# A nanobody against the strand face of an archaeal ArsR regulator

A phenylalanine sits in the middle of this site, on a β-strand among valines, a methionine and a histidine, with a glutamate on a nearby strand. The target is an archaeal ArsR family transcriptional regulator, possibly just one domain of it, and the binder is a 121-residue nanobody. All structures and binding effects here are computed; none is measured.

Target sequence: MINSIIDILIQNKGEILDKRLEELLKKSFPYINPLILEEFFMKLESLGVIHVFRVSKNKKMIVLNKRNNVIKGRIETELP

Starting nanobody: QVQLVETGGGLVQPGGSLRLSCAASGFTFSDSIMGWARQVPGKGLEWVSYIFIGGSTVYQDSVKGRFTISRDNAKSTVYLQMNSLKPEDTAVYYCATATGGYYGEPGMDSWGQGTQVTVSS

Backbone model:
Amino acid sequence: MINSIIDILIQNKGEILDKRLEELLKKSFPYINPLILEEFFMKLESLGVIHVFRVSKNKKMIVLNKRNNVIKGRIETELP
Amino acid sequence: QVQLVETGGGLVQPGGSLRLSCAASGFTFSDSIMGWARQVPGKGLEWVSYIFIGGSTVYQDSVKGRFTISRDNAKSTVYLQMNSLKPEDTAVYYCATATGGYYGEPGMDSWGQGTQVTVSS
Repeated sequence: MINSIIDILIQNKGEILDKRLEELLKKSFPYINPLILEEFFMKLESLGVIHVFRVSKNKKMIVLNKRNNVIKGRIETELP
Repeated sequence: QVQLVETGGGLVQPGGSLRLSCAASGFTFSDSIMGWARQVPGKGLEWVSYIFIGGSTVYQDSVKGRFTISRDNAKSTVYLQMNSLKPEDTAVYYCATATGGYYGEPGMDSWGQGTQVTVSS
């Protein structure tokens, strides 16, 4: 699932709303819910892979950390 | 070293407009989330708007439809166009970099020194 989150972020200019990301992930991972996804967001942010910003009461923006070394490697091999 | 320099503040009548600019240096601007915050007299610091690395924008409810954030990555500059200004918009406006931190480390941002905006008759 982590690789799918990163792939979706790359495909969306490095940023996506949490509810849109959940919709896309459910197609491959139908068992996910907001609690499971929150655990992934907490881990990925603590590892410096993403930044999570609260946009409004019920909306979060999930943003790829392009300065992360693993992410830099993925971007250089997956984008022209 | 990171530097953020705000310009464009001033005194304006209610209903007027101002455009704030923030010149940035010392970091990779295009990889950074940029934002504006304001210190309202008698209140704490509050976020006004963010612009994300892919160009998406968000606004505090009280400024939606009146303020527009934009960025020019080639000039390492972020802007805040403020229209239909109200006396309650009176504040010191700060440009900042933002690093998230909702779940993890709080986003500790580099800040400029601020520019005063005063909306008064």

Numbering is sequential along each chain, with no antibody scheme applied. The binder's Ile33, Tyr50, Phe52 and Ala98 start out around that phenylalanine, target Phe53. CDR2 hydrogen-bonds to target Glu15, and CDR3 reaches past His51 toward Glu45. Swaps always name binder residues, and each variant is compared with the parent sequence, the best design so far.

## Around target Phe53 and Glu15

Ile33Tyr/Gly54Ala changes a CDR1 isoleucine lying against target Phe53 and Val63, and a CDR2 glycine whose backbone bonds to Glu15. The predicted outcome against the parent is a loss. The variant has no reliable placement, so crowding at either position is only a guess.

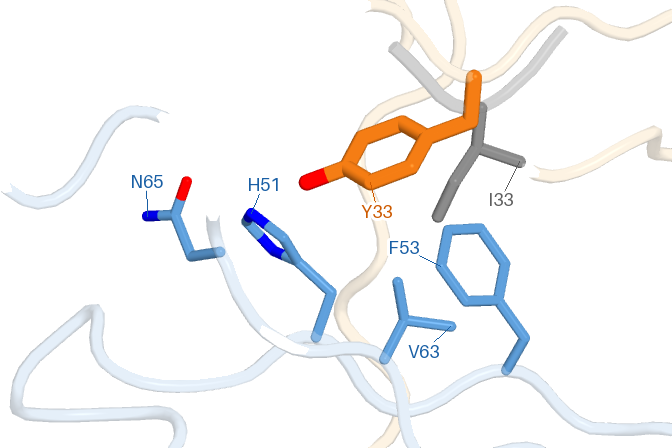
Ile33Tyr near target His51, Phe53 and Val63, with the old side chain gray, the new one orange and target residues blue. Only one of the repeated predictions is pictured each time, with dashes for its possible hydrogen bonds; the text follows the consensus of the predictions, so the two can differ.

In Ser56Lys/Gly100Val/Tyr103Ile, the serine bonds to target Glu15, the glycine skims Glu45 and His51 through Phe53, and the tyrosine rests on Glu38, Phe41, Met42 and Val52, its backbone bonding to Glu45. Predicted affinity is far lower. No convincing complex forms, and even a lysine offered to Glu15 does not rescue the combination.

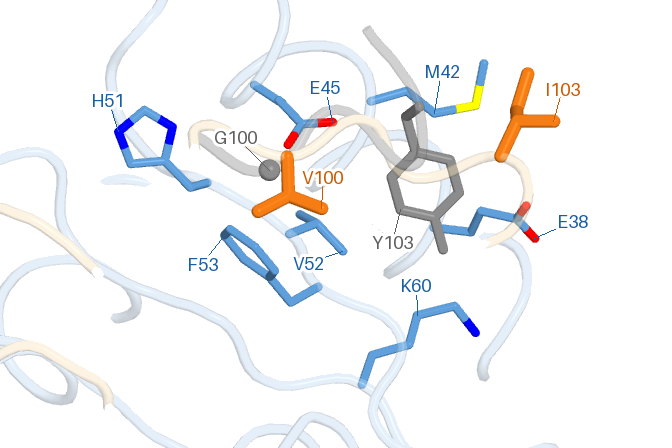
Tyr103Ile and Gly100Val overlaid on the parent pose, near target Met42, Glu45 and Val52.

Gly54Asn/Thr99Asn/Tyr103Arg replaces residues whose backbones bond to target Glu15, His51 and Glu45, respectively. Computed binding decreases, and the pose is uncertain. Arginine might seem suited to the nearby glutamates, but it may cover Phe41 and Met42 less well than a ring does.

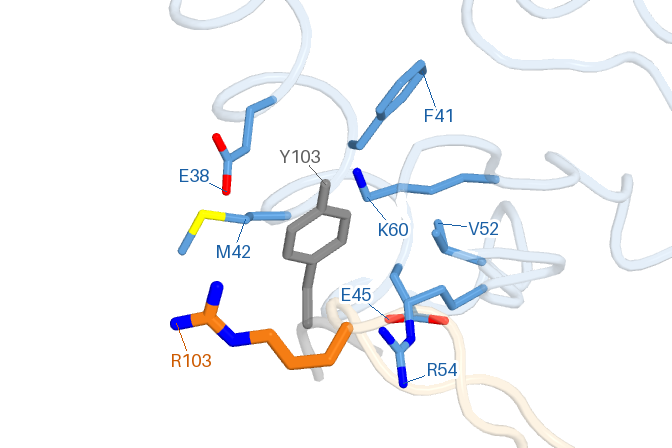
Tyr103Arg overlaid on the parent pose, near target Glu38, Phe41, Met42 and Glu45.

Phe52His alters only the CDR2 ring that lies across target Phe53, Val55, Met61 and Val63. The predicted result is a large loss, with no dependable pose. This cost belongs to a single position: a smaller, polar ring is probably a poor partner for such a greasy patch.

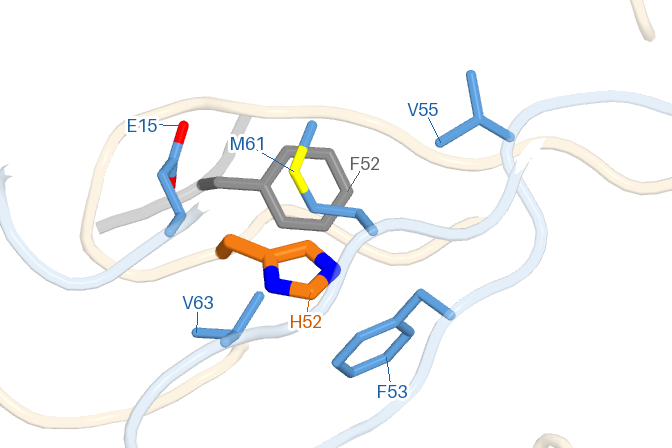
Phe52His beside target Phe53, Val55, Met61 and Val63.

Phe52Tyr/Ser56Phe adds a hydroxyl to that same ring and replaces the serine that bonds to target Glu15. Modelled affinity falls far below the parent's, and the binder finds no settled position. Burying one hydroxyl and removing the other could each be costly.

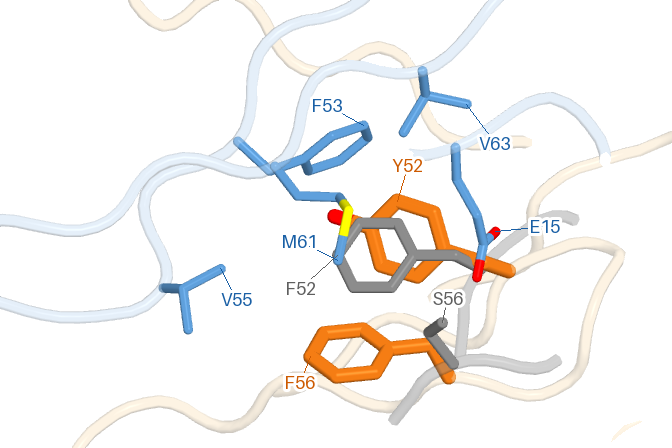
Phe52Tyr and Ser56Phe among target Glu15, Phe53 and Met61.

## CDR3 and the edges of the site

Ala98Tyr/Tyr103Val enlarges the alanine touching target Phe53 and shrinks the tyrosine spread over Glu38, Phe41, Met42 and Val52. The computed change is a decrease in binding. Lacking a trustworthy pose, we cannot tell crowding at one position from lost coverage at the other.

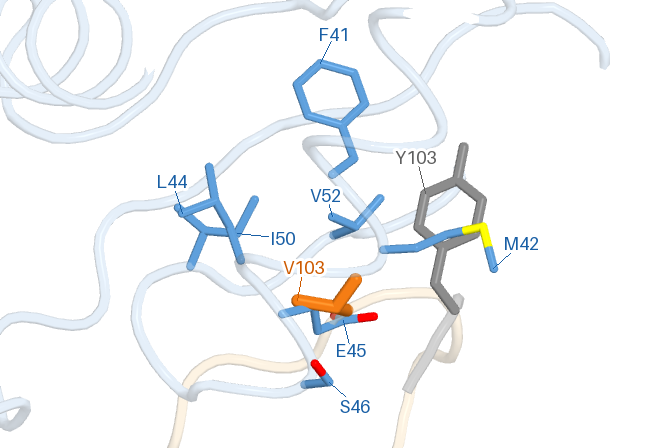
Tyr103Val overlaid on the parent pose, near target Phe41, Met42 and Val52.

Ser56Asn/Thr99Ser makes conservative changes to the binder's partners for target Glu15 and His51. Relative to the parent, the prediction is a loss, again with a doubtful pose. Asparagine can still donate hydrogen bonds, so the exact reach of Ser56 may matter, though Thr99Ser could equally be responsible.

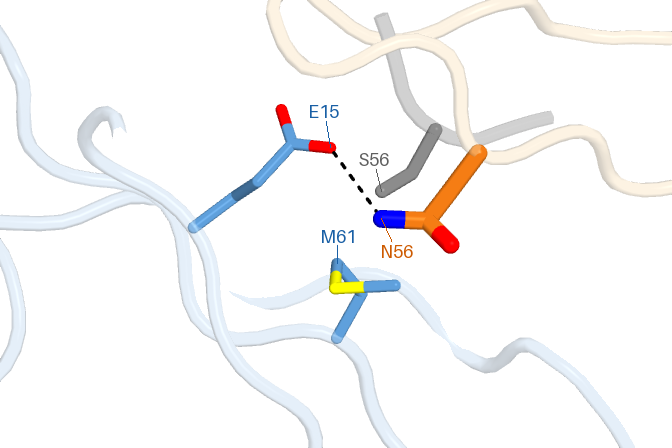
Ser56Asn beside target Glu15 and Met61.

Ala98Asn/Gly100Asn/Glu105Ser changes the alanine against target Phe53, the glycine skimming the His51 strand, and a glutamate with no lasting contact. Predicted affinity is higher, and this becomes the parent sequence.

None of the new residues holds a steady contact, but the pose shifts. Binder Trp47 and Tyr50 now meet target Val55, and Ser56 nestles against Glu15, while Ile33 and Phe52 leave Val63 and Ile53 leaves Gly14. The benefit seems indirect, perhaps through the shape of CDR3, and no one swap can claim it.

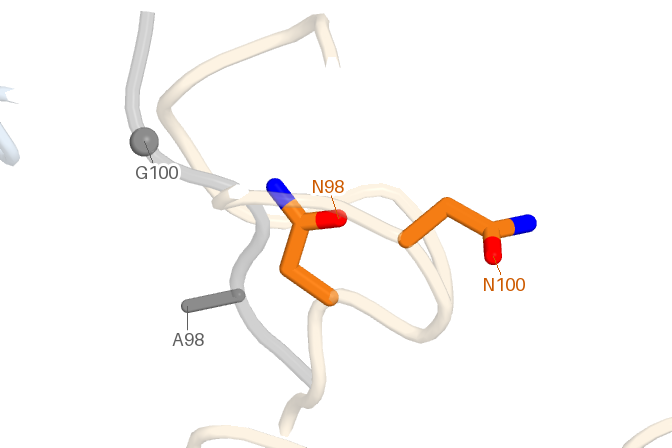
Gly100Asn and Ala98Asn, with the old binder overlaid on the new pose and no target residue close enough to draw.

Ser32Ala/Tyr102Phe removes hydroxyls from a CDR1 serine with no steady contact and from a tyrosine now leaning on target His51. Computed binding is essentially unchanged, so the parent stays. Phe102 touches Ile50, His51 and Asn65, and binder Trp47 gains a hydrogen bond to the Val55 backbone. Neither hydroxyl seems essential.

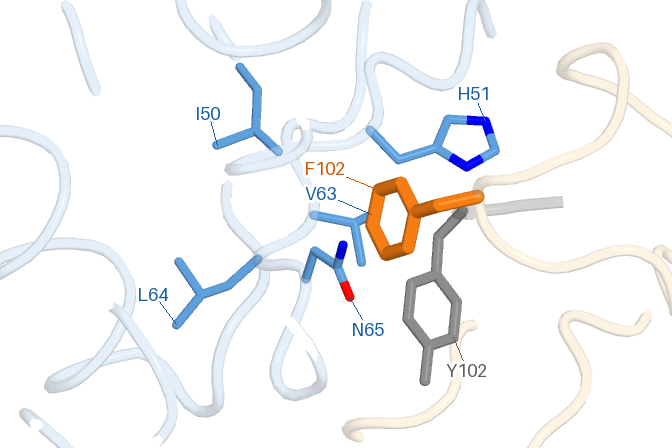
Tyr102Phe near target Ile50, His51 and Asn65, with the old binder overlaid on the new pose.

## CDR2 and the CDR3 tip

Phe52Tyr/Ile53Leu/Ser56Leu changes the ring against target Phe53 and Met61, an isoleucine grazing Glu15, and the serine bonded to Glu15. The predicted outcome is a heavy loss, with no credible pose. As with Phe52Tyr/Ser56Phe, a polar group may enter a nonpolar patch while the carboxylate loses a partner.

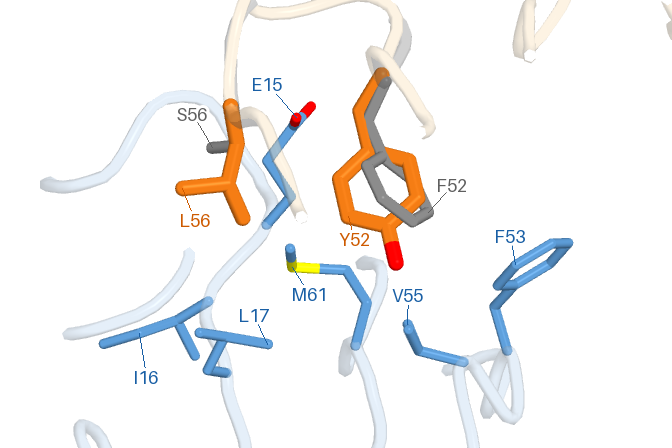
Phe52Tyr and Ser56Leu overlaid on the parent pose, near target Glu15, Phe53 and Met61.

Ile53Pro/Tyr102Phe revisits the isoleucine grazing target Glu15 and the tyrosine against His51. Modelled affinity rises, and both swaps enter the parent sequence. The pose shifts again, giving binder Asp31 a salt bridge to target Arg67 and bringing binder Met108 onto Phe53. Pro53 still only grazes Glu15, and Phe102 has no steady contact. Proline may help by stiffening CDR2, but it is never tested alone.

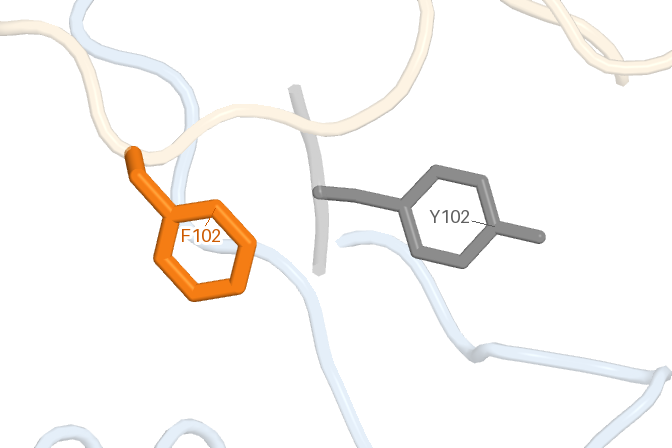
Tyr102Phe, with the old binder overlaid on the new pose and no target residue within drawing range.

Gly101Ala adds a methyl group to a CDR3 residue that just brushes target His51. Computed binding increases, and the swap is carried forward. The Ala101 backbone now bonds to His51, and neighboring Phe102 settles against target Val63, Asn65 and Lys66. Alanine allows fewer backbone conformations than glycine, which plausibly holds the loop in a useful shape.

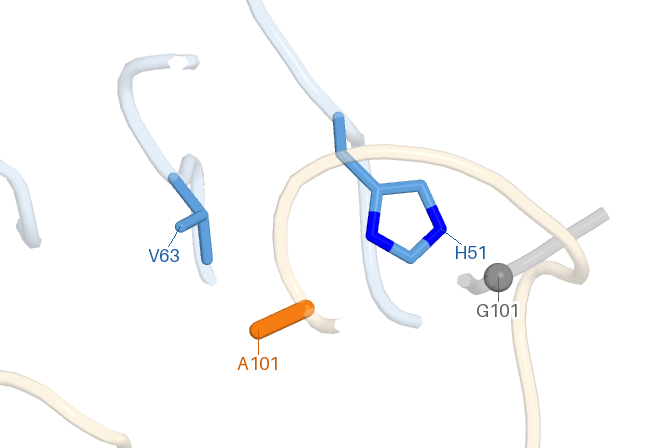
Gly101Ala near target His51 and Val63, with the old binder overlaid on the new pose.

## The hydrophobic patch and the His51 flank

In Phe52Leu/Gly54Thr/Tyr103Trp, the phenylalanine contacts target Glu15, Phe53, Met61 and Val63, the glycine backbone bonds to Glu15, and the tyrosine now only brushes His51. The prediction is a large loss, without a reliable pose. Leucine may lack the flat ring the patch needs, or position 54 may have no room for a side chain.

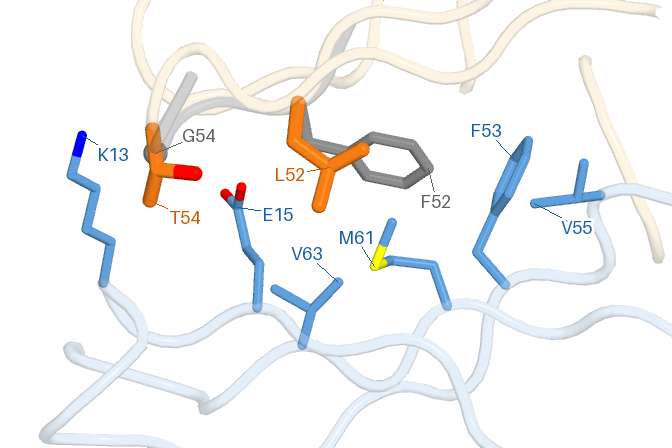
Phe52Leu and Gly54Thr overlaid on the parent pose, near target Glu15, Phe53 and Met61.

Tyr50Lys/Asn98His replaces a tyrosine lying on target Phe53 and Val55, and an asparagine that by now also touches Phe53. Predicted affinity is much lower, and the placement is uncertain. A charge in place of a ring on this nonpolar surface is the natural suspect, though histidine may contribute.

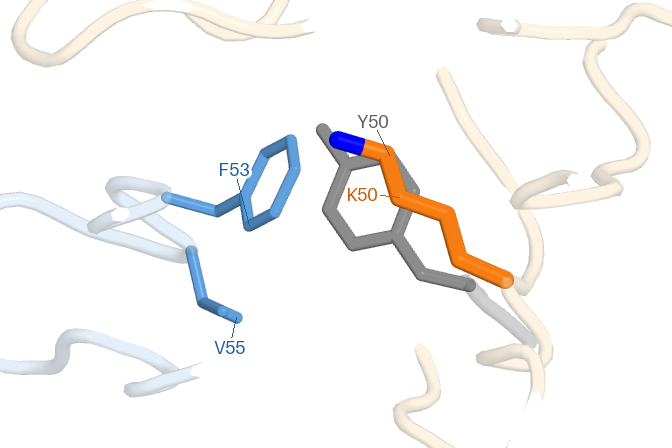
Tyr50Lys beside target Phe53 and Val55.

Ser56Ile/Gly104Lys changes the serine at target Glu15 and a glycine whose backbone bonds to His51. Computed binding decreases sharply. Ile56 keeps the backbone bond and touches Glu15 and Met61, and binder Gly55 adds a backbone bond to Glu15, but the serine's side-chain bond is gone. Lys104 makes no steady contact, Ala101 lets go of His51, and Phe102 leaves Val63 and Lys66. Both flanks appear to suffer.

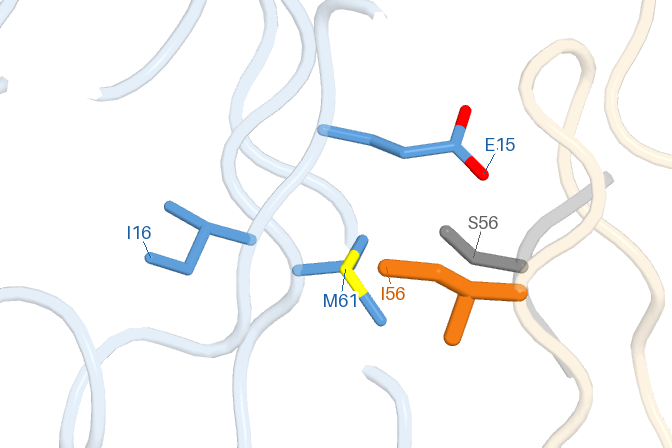
Ser56Ile beside target Glu15, Ile16 and Met61.

Ile33Arg/Phe102Ser/Ser105Thr alters the isoleucine on target Phe53, the ring against Val63 and Asn65 through Arg67, and a serine whose backbone bonds to His51. The predicted outcome is a severe loss, with no well-defined complex. Giving up nonpolar contact in both CDR1 and CDR3 is a likely cause.

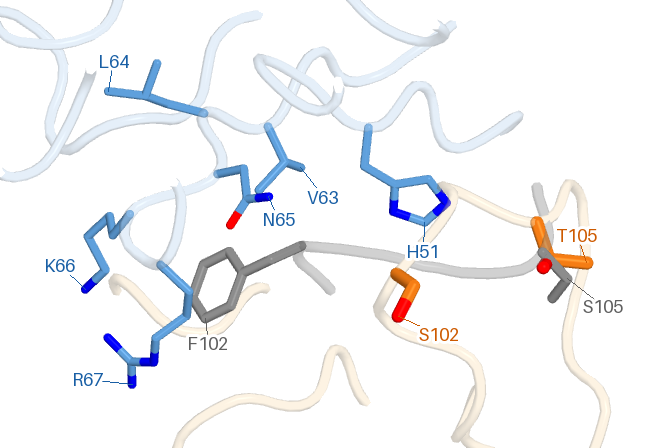
Phe102Ser and Ser105Thr overlaid on the parent pose, near target His51, Val63 and Lys66.

Ile33Trp/Phe102Asp/Gly104Ser changes the same isoleucine and ring, along with the glycine bonded to target His51. Modelled affinity is far lower, and no pose is convincing. Aspartate might pair with Lys66 or Arg67, but it cannot cover Val63 as a ring does, and either accompanying swap may add strain.

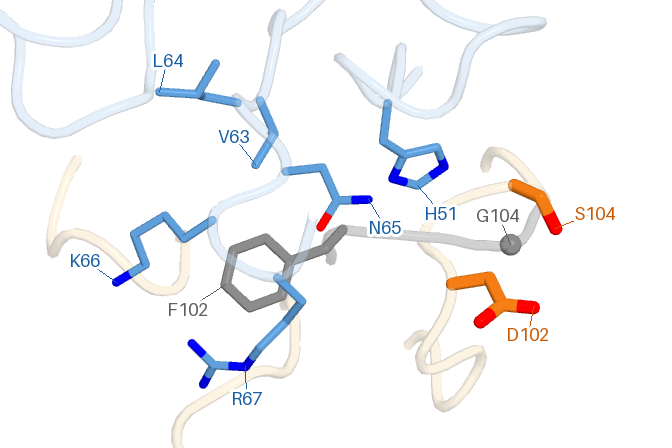
Phe102Asp and Gly104Ser overlaid on the parent pose, near target His51, Lys66 and Arg67.

## What the target wants

The best design carries Ile53Pro/Ala98Asn/Gly100Asn/Gly101Ala/Tyr102Phe/Glu105Ser. It is predicted to bind far better than the start, with a confidently modelled interface.

Final nanobody: QVQLVETGGGLVQPGGSLRLSCAASGFTFSDSIMGWARQVPGKGLEWVSYIFPGGSTVYQDSVKGRFTISRDNAKSTVYLQMNSLKPEDTAVYYCATNTNAFYGSPGMDSWGQGTQVTVSS

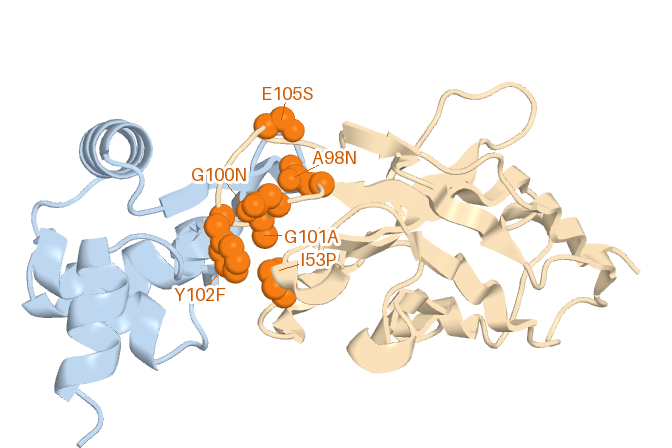
The final complex, with the target pale blue, the binder pale orange and side chains that differ from the start as orange spheres.

The predictions favor largely nonpolar cover for target Phe53, Val55, Met61 and Val63, supplied by binder Ile33, Trp47, Tyr50, Phe52, Val58 and Met108, with Asn98 alongside. Phenylalanine at position 52 is the clearest preference. At target Glu15 they favor small residues, Gly54 and Ser56, offering backbone bonds and a hydroxyl, with proline at position 53.

On the other flank, they favor small residues at 101, 104 and 105, whose backbones bond to target His51, while Pro106 pairs backbone to backbone with Arg54. An aromatic ring at 102 lies against Val63 and the following loop, where binder Asp31 meets Arg67.

The models argue against polar or charged replacements in the hydrophobic center and larger side chains at 33, 54, 56 or 104, although most of that evidence comes from combined swaps. The predicted gains appear to come from reshaping the loops around a core that is left intact.